Nanobody design against an AraC family transcriptional regulator from Psychrobacter

Target sequence, possibly one domain of the protein: MQTLTALLFDDFETLDLFGPIEMFGCLPEHYRLQFASLNGGIIHSKHGVAMQTVAVSELAHQTDILLMVGGMVLASKSITDHFCRR

Starting nanobody, numbered sequentially along the chain: QVQLVETGGGLVQAGGSLRLSCAASGNTSNILETGWFRQAPGKQRELVAAILIGGSTFYADSVKGRFTISRDNTKGSVYLQMNSLKPEDTAVYYCAALSVESQRYAAEYWGRGTQVTVSS

Computed backbone of the complex, before any changes:
């Protein structure tokens, strides 16, 4: 059982979340899903879809897979190749 | 807001071991991932190992079984235990962290690096 954490940023692309979530959600014996944001609470997609999230600091489960949805990464390209692919 | 300082590098003979430490300070509560990268002269920087906020770890194939990444949650330090070192492990090793900075972006932070030299 692996835990996937989807980290949502303001105005995320709707399908950038739900495409991957549909895939992982079809394998519930292998993946547990949790949804996070910096401060928790409701995050809206670009098209107004509301998602309830928990603050990153208060996640109930360890993260095995991190999915970043939306947002910018301000950094060196080398670290982004490891895990920040979306 | 995050500063990273690497320690533990040095010269070691092949087959030897070193333990690298990465101390993080500043606003560290929203770090999602901390990792070790290395860059040998004339080569591109490559990921060696990483540890996610939840404790899951990842390793490059070239170091699996020899290197172990860990985190001391009380100090917030991340370590890389490097065993069975080979000359091809010679590189500058960098600590890097990915932190959520706002509801719109995350930022990467890098240490200055520490030299590891493995003699044959």
């Amino acid at each position: 059982m692996q835990t996937l954490t989807a980290l949502l940023f303001d105005d995320f692309e709707t399908l950038d979340l739900f495409g991957p979530i549909e895939m992982f959600g079809c394998l519930p014996e292998h993946y547990r899903l949790q949804f996070a944001s910096l401060n928790g609470g409701i995050i809206h997609s670009k098209h107004g879809v509301a998602m309830q999230t928990v603050a990153v600091s208060e996640l109930a489960h360890q993260t095995d897979i991190l999915l970043m949805v939306g947002g910018m990464v301000l950094a060196s390209k080398s670290i982004t190749d490891h895990f920040c692919r979306r | 807001q995050v500063q990273l300082v690497e320690t533990g590098g040095g010269l070691v003979q092949a087959g030897g071991s070193l333990r690298l430490s990465c101390a993080a300070s500043g606003n560290t509560s929203n770090i999602l991932e901390t990792g070790w990268f290395r860059q040998a002269p004339g080569k591109q920087r490559e990921l060696v190992a990483a540890i996610l906020i939840g404790g899951s770890t990842f390793y490059a194939d070239s170091v699996k079984g020899r290197f172990t990444i860990s985190r001391d949650n009380t100090k917030g330090s991340v370590y890389l235990q490097m065993n069975s070192l080979k000359p091809e492990d010679t590189a500058v090793y960098y600590c890097a962290a990915l932190s959520v900075e706002s509801q719109r972006y995350a930022a990467e932070y890098w240490g200055r690096g520490t030299q590891v030299t493995v003699s044959s």

All structures and changes in binding described here are computational predictions, and none has been checked by measurement.

Trial 1 pairs G54->W in CDR2 with A106->I in CDR3, and is computed to be unfavorable. In the parent sequence, G54 makes a backbone hydrogen bond to target Q62, and A106 pairs its backbone with target M72 and L74. Both substitutions add bulk, but the variant has no reliable pose to show whether either is a problem.

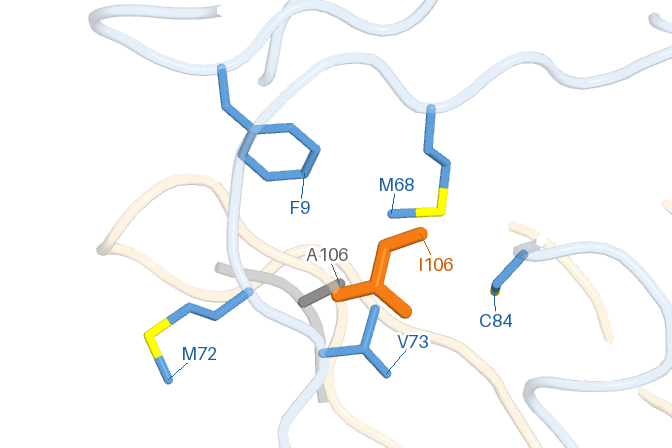
A106->I overlaid on the parent pose near target F9, M68 and M72, with old side chains gray, new ones orange and target residues blue. Here and below, any dashes link polar atoms that lie close in one sampled model; the text counts only contacts that most of the models share.

Trial 2, S56->R in CDR2 with A107->T in CDR3, is computed to be favorable. Binder S56 hydrogen-bonded to target D64 and the T63 backbone; arginine instead lies against D64, where its positive charge plausibly suits the carboxylate. Binder A107 only grazed target L74, whereas threonine rests on S76, and binder L32 gains target M68. The credit cannot be divided, and both substitutions enter the parent sequence.

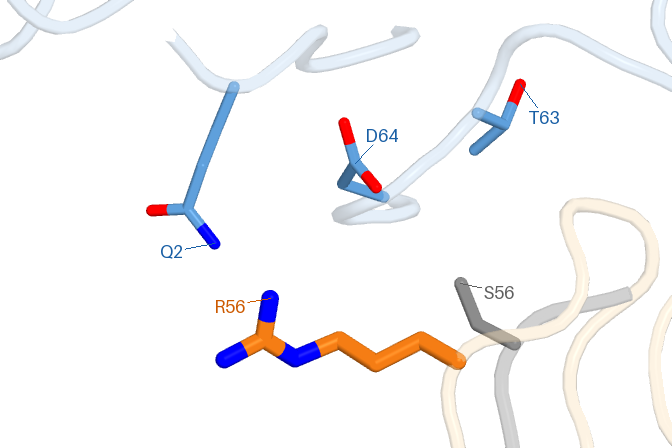
S56->R beside target Q2, T63 and D64.

Trial 3 combines I53->A in CDR2 with A106->L, and is computed to be strongly unfavorable. Binder I53 sits against target A60 and T63, so shortening it may cost packing, while leucine enlarges a backbone-paired position. The new complex is too uncertain to distinguish these effects.

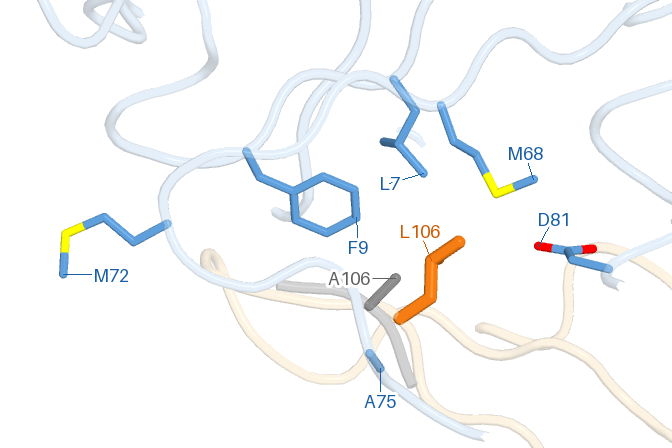
A106->L among target L7, F9, M68 and M72.

In trial 4, A106->I alone is computed to be unfavorable, with no dependable pose. Isoleucine can make the same backbone bonds to target M72 and L74 as alanine, so the difficulty probably lies in fitting its side chain within this particular parent sequence.

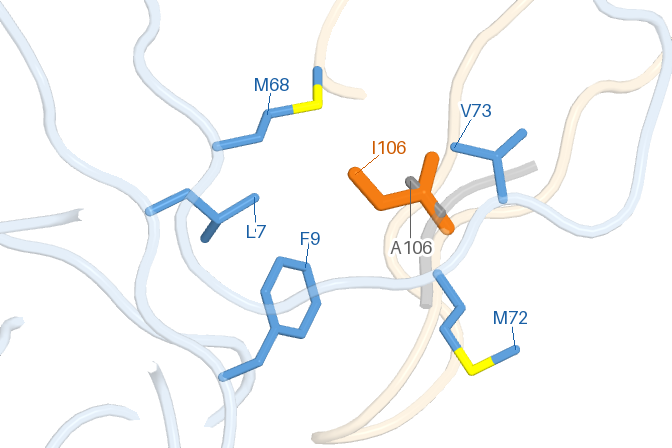
A106->I near target F9, M68, M72 and V73.

Trial 5 tests E108->Y in CDR3, also computed to be unfavorable. Binder E108 lies on target V73, and its backbone bonds to L74 and S76. Tyrosine trades a negative charge for a ring, but its placement is unresolved and the contacts offer no explanation.

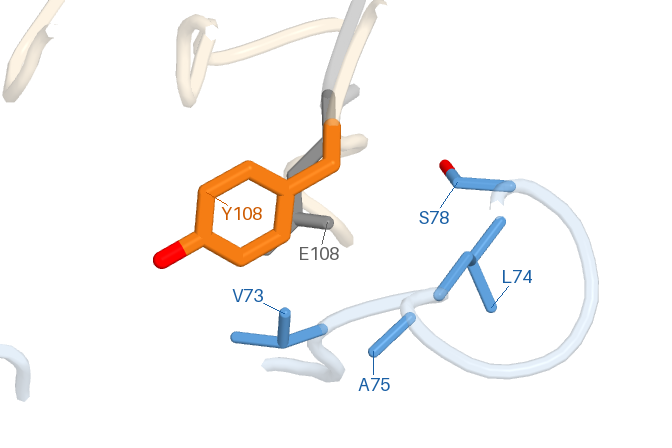
E108->Y near target V73, L74 and A75.

For trial 6, T107->I with Y109->M in CDR3, the result is computed to be unfavorable. Both original residues rest on target S76. Isoleucine only brushes target L74, and methionine finds no lasting partner. Binder Q103 gains a hydrogen bond to the target L38 backbone but loses packing on D10, and binder E108 leaves target V73. The net loss of packing may account for the result.

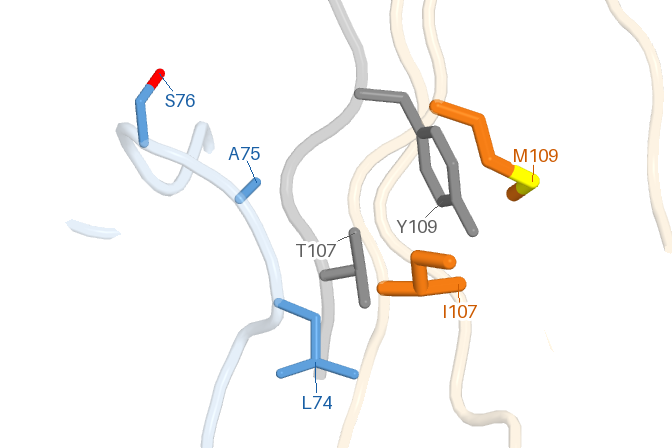
T107->I and Y109->M beside target L74, A75 and S76.

Trial 7 makes G54->P together with L98->F, R104->K and Y105->N in CDR3. The set is computed to be unfavorable, and its pose is uncertain. Binder G54 and L98 had little target contact, but R104 forms a salt bridge with target D11, and Y105 covers target M72 and L74. Lysine keeps the charge, whereas asparagine gives up the aromatic surface, one possible cost among several.

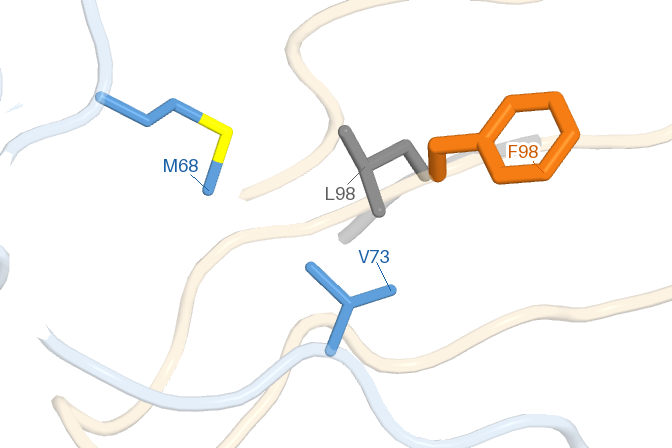
L98->F overlaid on the parent pose near target M68 and V73.

Trial 8 brings together R56->S, A106->V, T107->R and E108->Y, and is computed to be strongly unfavorable. It removes the arginine next to target D64 and alters three consecutive residues running along target M72 to S76. With no credible pose, no single substitution can be blamed.

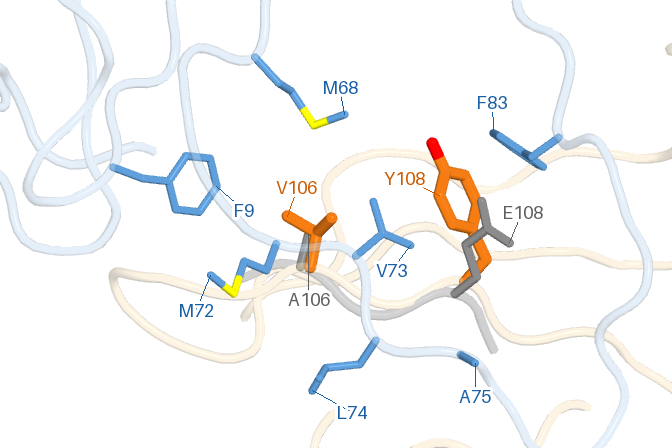
E108->Y and A106->V near target F9, M72, V73 and L74.

In trial 9, I53->L with R104->I is computed to be strongly unfavorable, and the binder is not reliably placed. Leucine reshapes the side chain against target A60 and T63. Isoleucine cannot replace the salt bridge from binder R104 to target D11, which seems the likelier cost, though it is not tested alone.

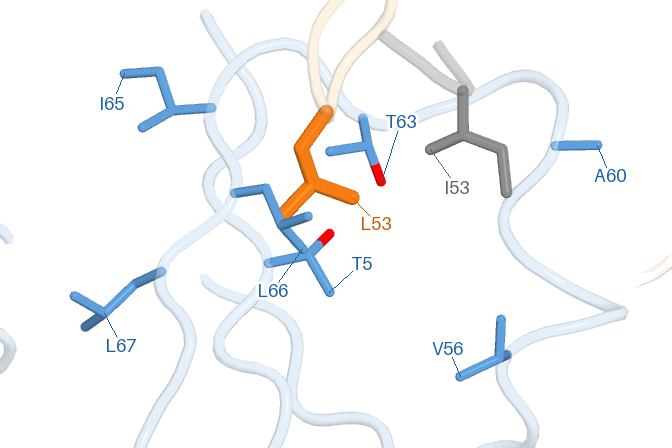
I53->L overlaid on the parent pose near target V56, A60 and T63.

Trial 10, V100->A with S102->A in CDR3, is likewise computed to be strongly unfavorable. Binder V100 packs against target F9 and L38, which S102 only skims. No clear pose emerges, but alanine at 100 would probably cover less of this hydrophobic patch.

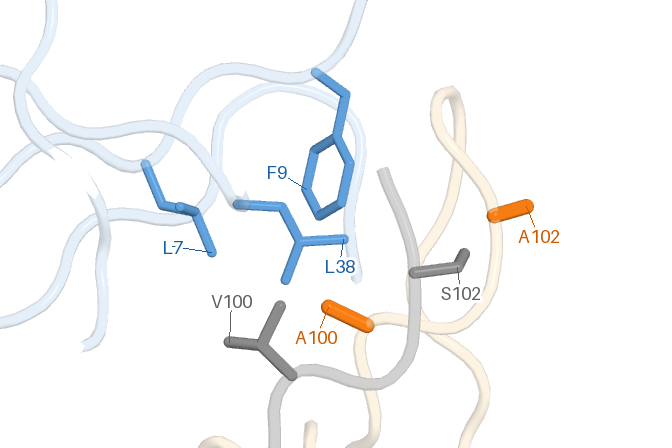
V100->A and S102->A beside target L7, F9 and L38.

Trial 11 takes G54->W alone, and it is computed to be favorable. Glycine made only glancing contact with target A60 and T63, while the indole spreads over V56, Q62 and T63. Binder V100 gains target L7, although binder N30 loses target L38 and binder L32 loses L7 and M68. The newly covered surface apparently outweighs these losses, and W54 joins the parent sequence.

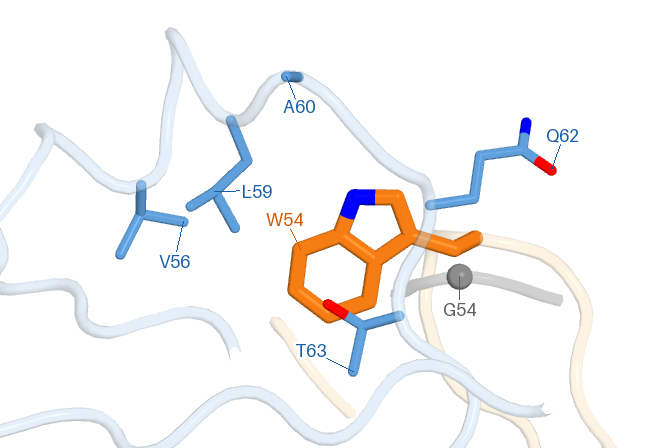
G54->W beside target V56, Q62 and T63.

Trial 12 pairs T107->I with E108->Y, and is computed to be strongly unfavorable. In the current parent sequence, T107 rests on target L74, while E108 contacts target V73 and F83 and bonds through its backbone to L74 and S76. Two larger neighbors might disturb this pairing, but there is no trustworthy pose to confirm it.

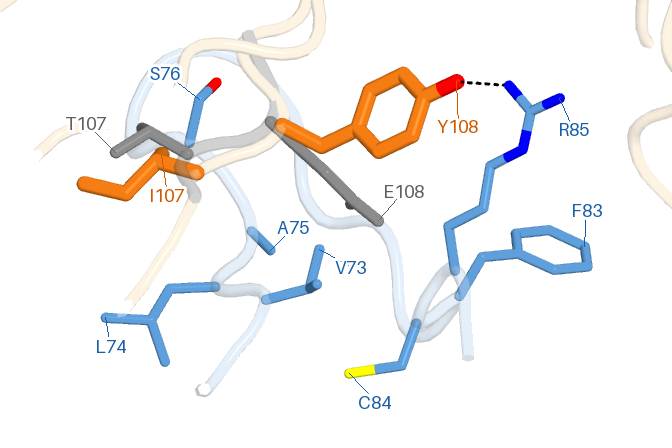
E108->Y and T107->I near target V73, L74, S76 and F83.

For trial 13, E33->I in CDR1 with W54->H, the outcome is computed to be strongly unfavorable. Binder E33 touches target F83 and forms a salt bridge with R86, which isoleucine cannot do. Histidine offers target V56, Q62 and T63 a smaller, more polar ring. Either could matter, and the pose remains undetermined.

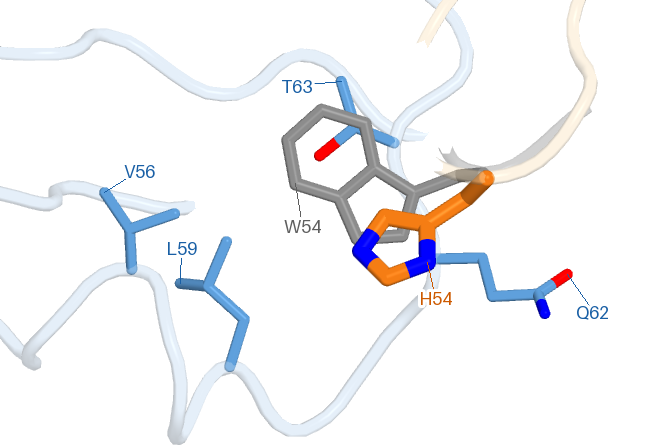
W54->H overlaid on the parent pose near target V56, Q62 and T63.

Trial 14, L52->F in CDR2 with A106->P, is computed to be strongly unfavorable and yields no convincing pose. Phenylalanine may crowd target T63 and L66, where the leucine sits. Proline has no amide hydrogen, so it is unlikely to preserve the full backbone pairing with target M72 and L74.

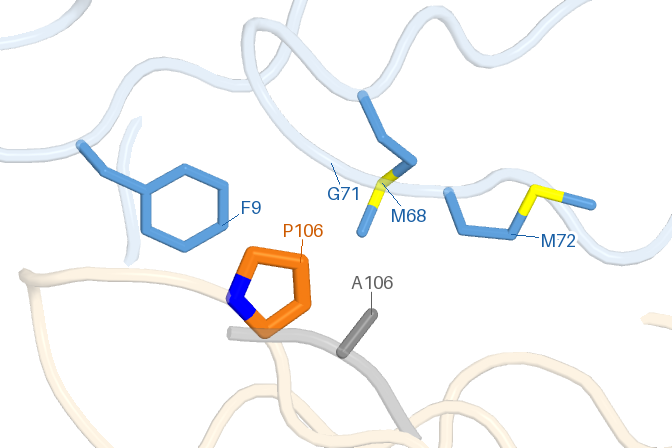
A106->P near target F9, M68, G71 and M72.

In trial 15, E33->W with V100->L is computed to be roughly neutral. The pose shifts, and tryptophan lies on target M72 and L74 in place of glutamate's contacts with F83 and R86. Leucine keeps target L7, F9 and L38 and adds V56, while binder F37 and A96 lose target F83. Gains and losses seem to cancel, and the parent sequence stays.

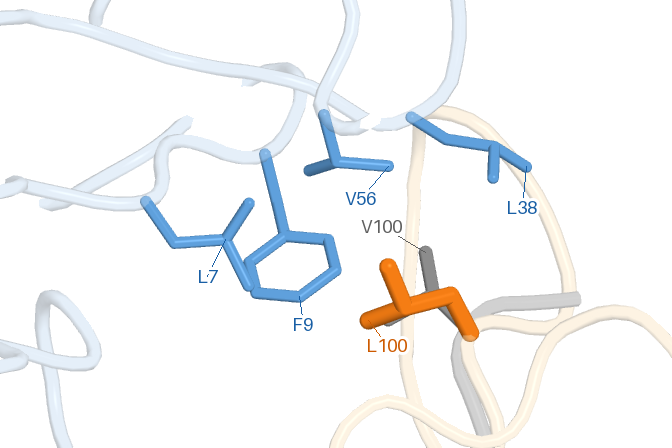
V100->L near target L7, F9, L38 and V56, with the old binder overlaid on the new pose.

Trial 16 combines Y105->L with T107->Y, and is computed to be strongly unfavorable. It removes the ring lying on target M72 and L74 and puts one where threonine meets L74. The aromatic contact may not be transferable, though the pose is too doubtful to tell.

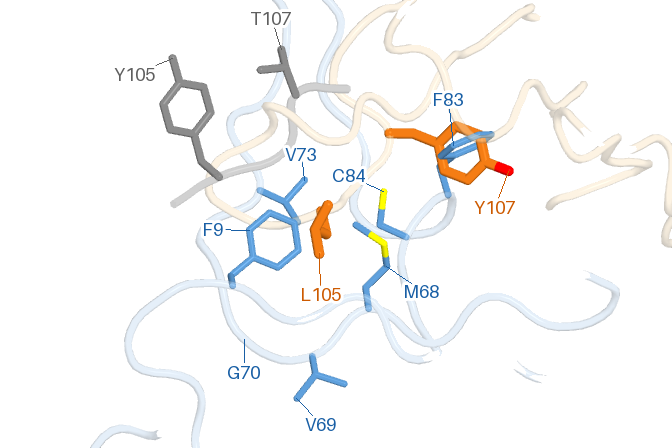
Y105->L and T107->Y overlaid on the parent pose near target F9, M68, V73 and F83.

Trial 17 makes L98->M, V100->P, A106->I and E108->Y, a set computed to be favorable. Methionine keeps target M68 and F83 but drops C84, and proline keeps F9 and L38 but drops L7. Isoleucine retains the backbone pairing and adds packing on target F9, M68 and G71. Tyrosine lies on target V73 and F83 without glutamate's backbone bonds, and binder Q103 gains contacts with target L38 and N39. I106 and Y108 were each unfavorable alone in an earlier parent sequence, so their fit seems to depend on surrounding residues, perhaps M98, P100 or W54. All four are carried forward.

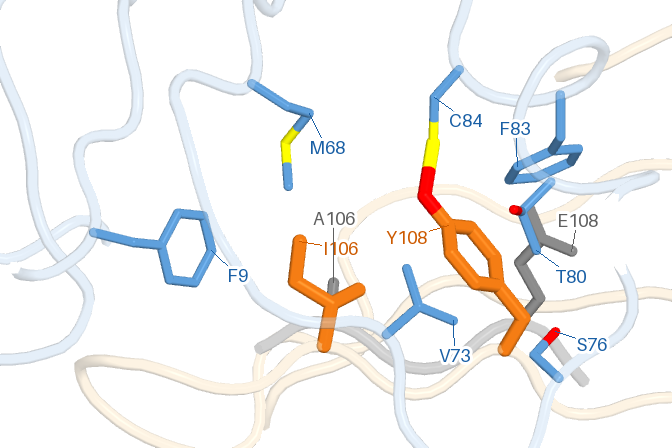
E108->Y and A106->I among target F9, M68, V73 and F83.

In trial 18, T107->I alone is computed to be about neutral. Isoleucine settles against target L74, which threonine now only grazes, but binder Q103 loses packing on target N39. The extra hydrophobic contact brings no evident net benefit, and T107 stays.

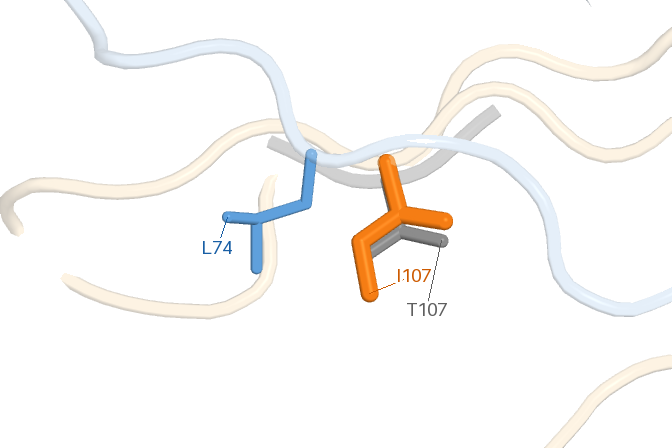
T107->I beside target L74.

Trial 19, G35->F in CDR1 with I106->V, is computed to be favorable. Glycine scarcely reached target F83, whereas phenylalanine packs on H82. Valine keeps target F9 and the backbone pairing, exchanging M68 and G71 for V73. Binder E33, F37 and M98 all lose target F83, while binder Q103 gains target S37 and I43, and binder N30 regains target L38. The interface appears to rearrange, and neither substitution can be credited alone. Both are kept.

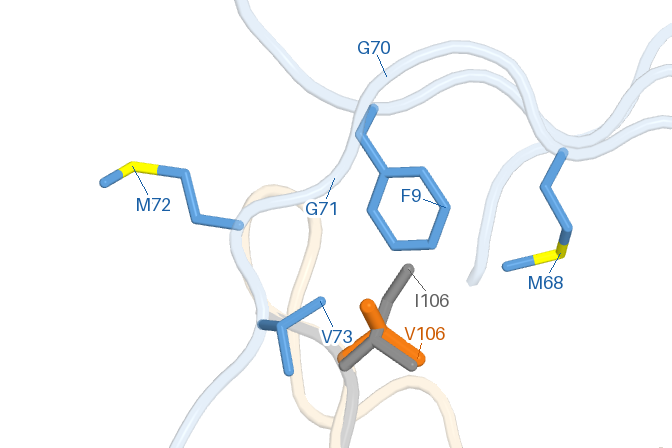
I106->V near target F9, M68, M72 and V73.

This design is the best overall, computed to be far more favorable than the start, with moderate confidence in its interface.

Final sequence: QVQLVETGGGLVQAGGSLRLSCAASGNTSNILETFWFRQAPGKQRELVAAILIWGRTFYADSVKGRFTISRDNTKGSVYLQMNSLKPEDTAVYYCAAMSPESQRYVTYYWGRGTQVTVSS

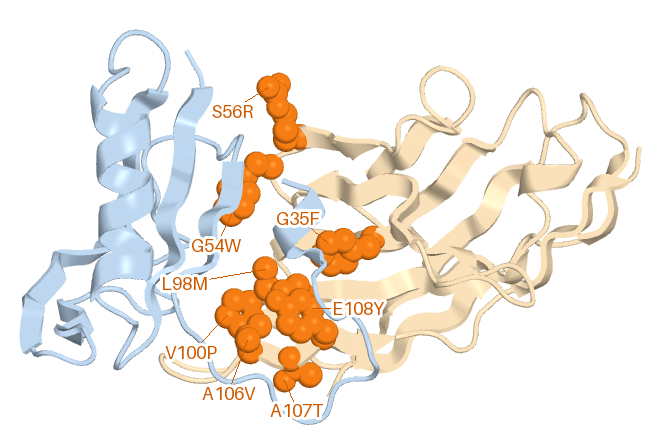
The final complex, with the target pale blue, the binder pale orange and side chains that differ from the start as orange spheres.

For this target, the predictions favor a CDR3 whose backbone at 104 and 106 pairs with target M72 and L74. Around it, they favor polar Q103 bonding to target D10 and S37 to G40, positive R104 against D11, and aromatic Y105 over M72 and L74. Target F9 is best met by nonpolar residues such as binder P100 and V106, with M98 on target M68. In CDR2, the clearest single gain is a large ring at 54 over target V56, Q62 and T63, accompanied by L52 on target L66 and R56 forming a salt bridge with D64. Near the target's C-terminus, the preferred design sets rings F35 and Y108 against H82 and acidic E33 against R85.

The predictions argue against proline at 106, alanine at 100, a smaller ring at 54, and loss of the charge at 104 or the ring at 105, although each was tried only alongside other substitutions. Added bulk at 106 and 108 is favored only in some combinations, so these positions are best varied together with their neighbors.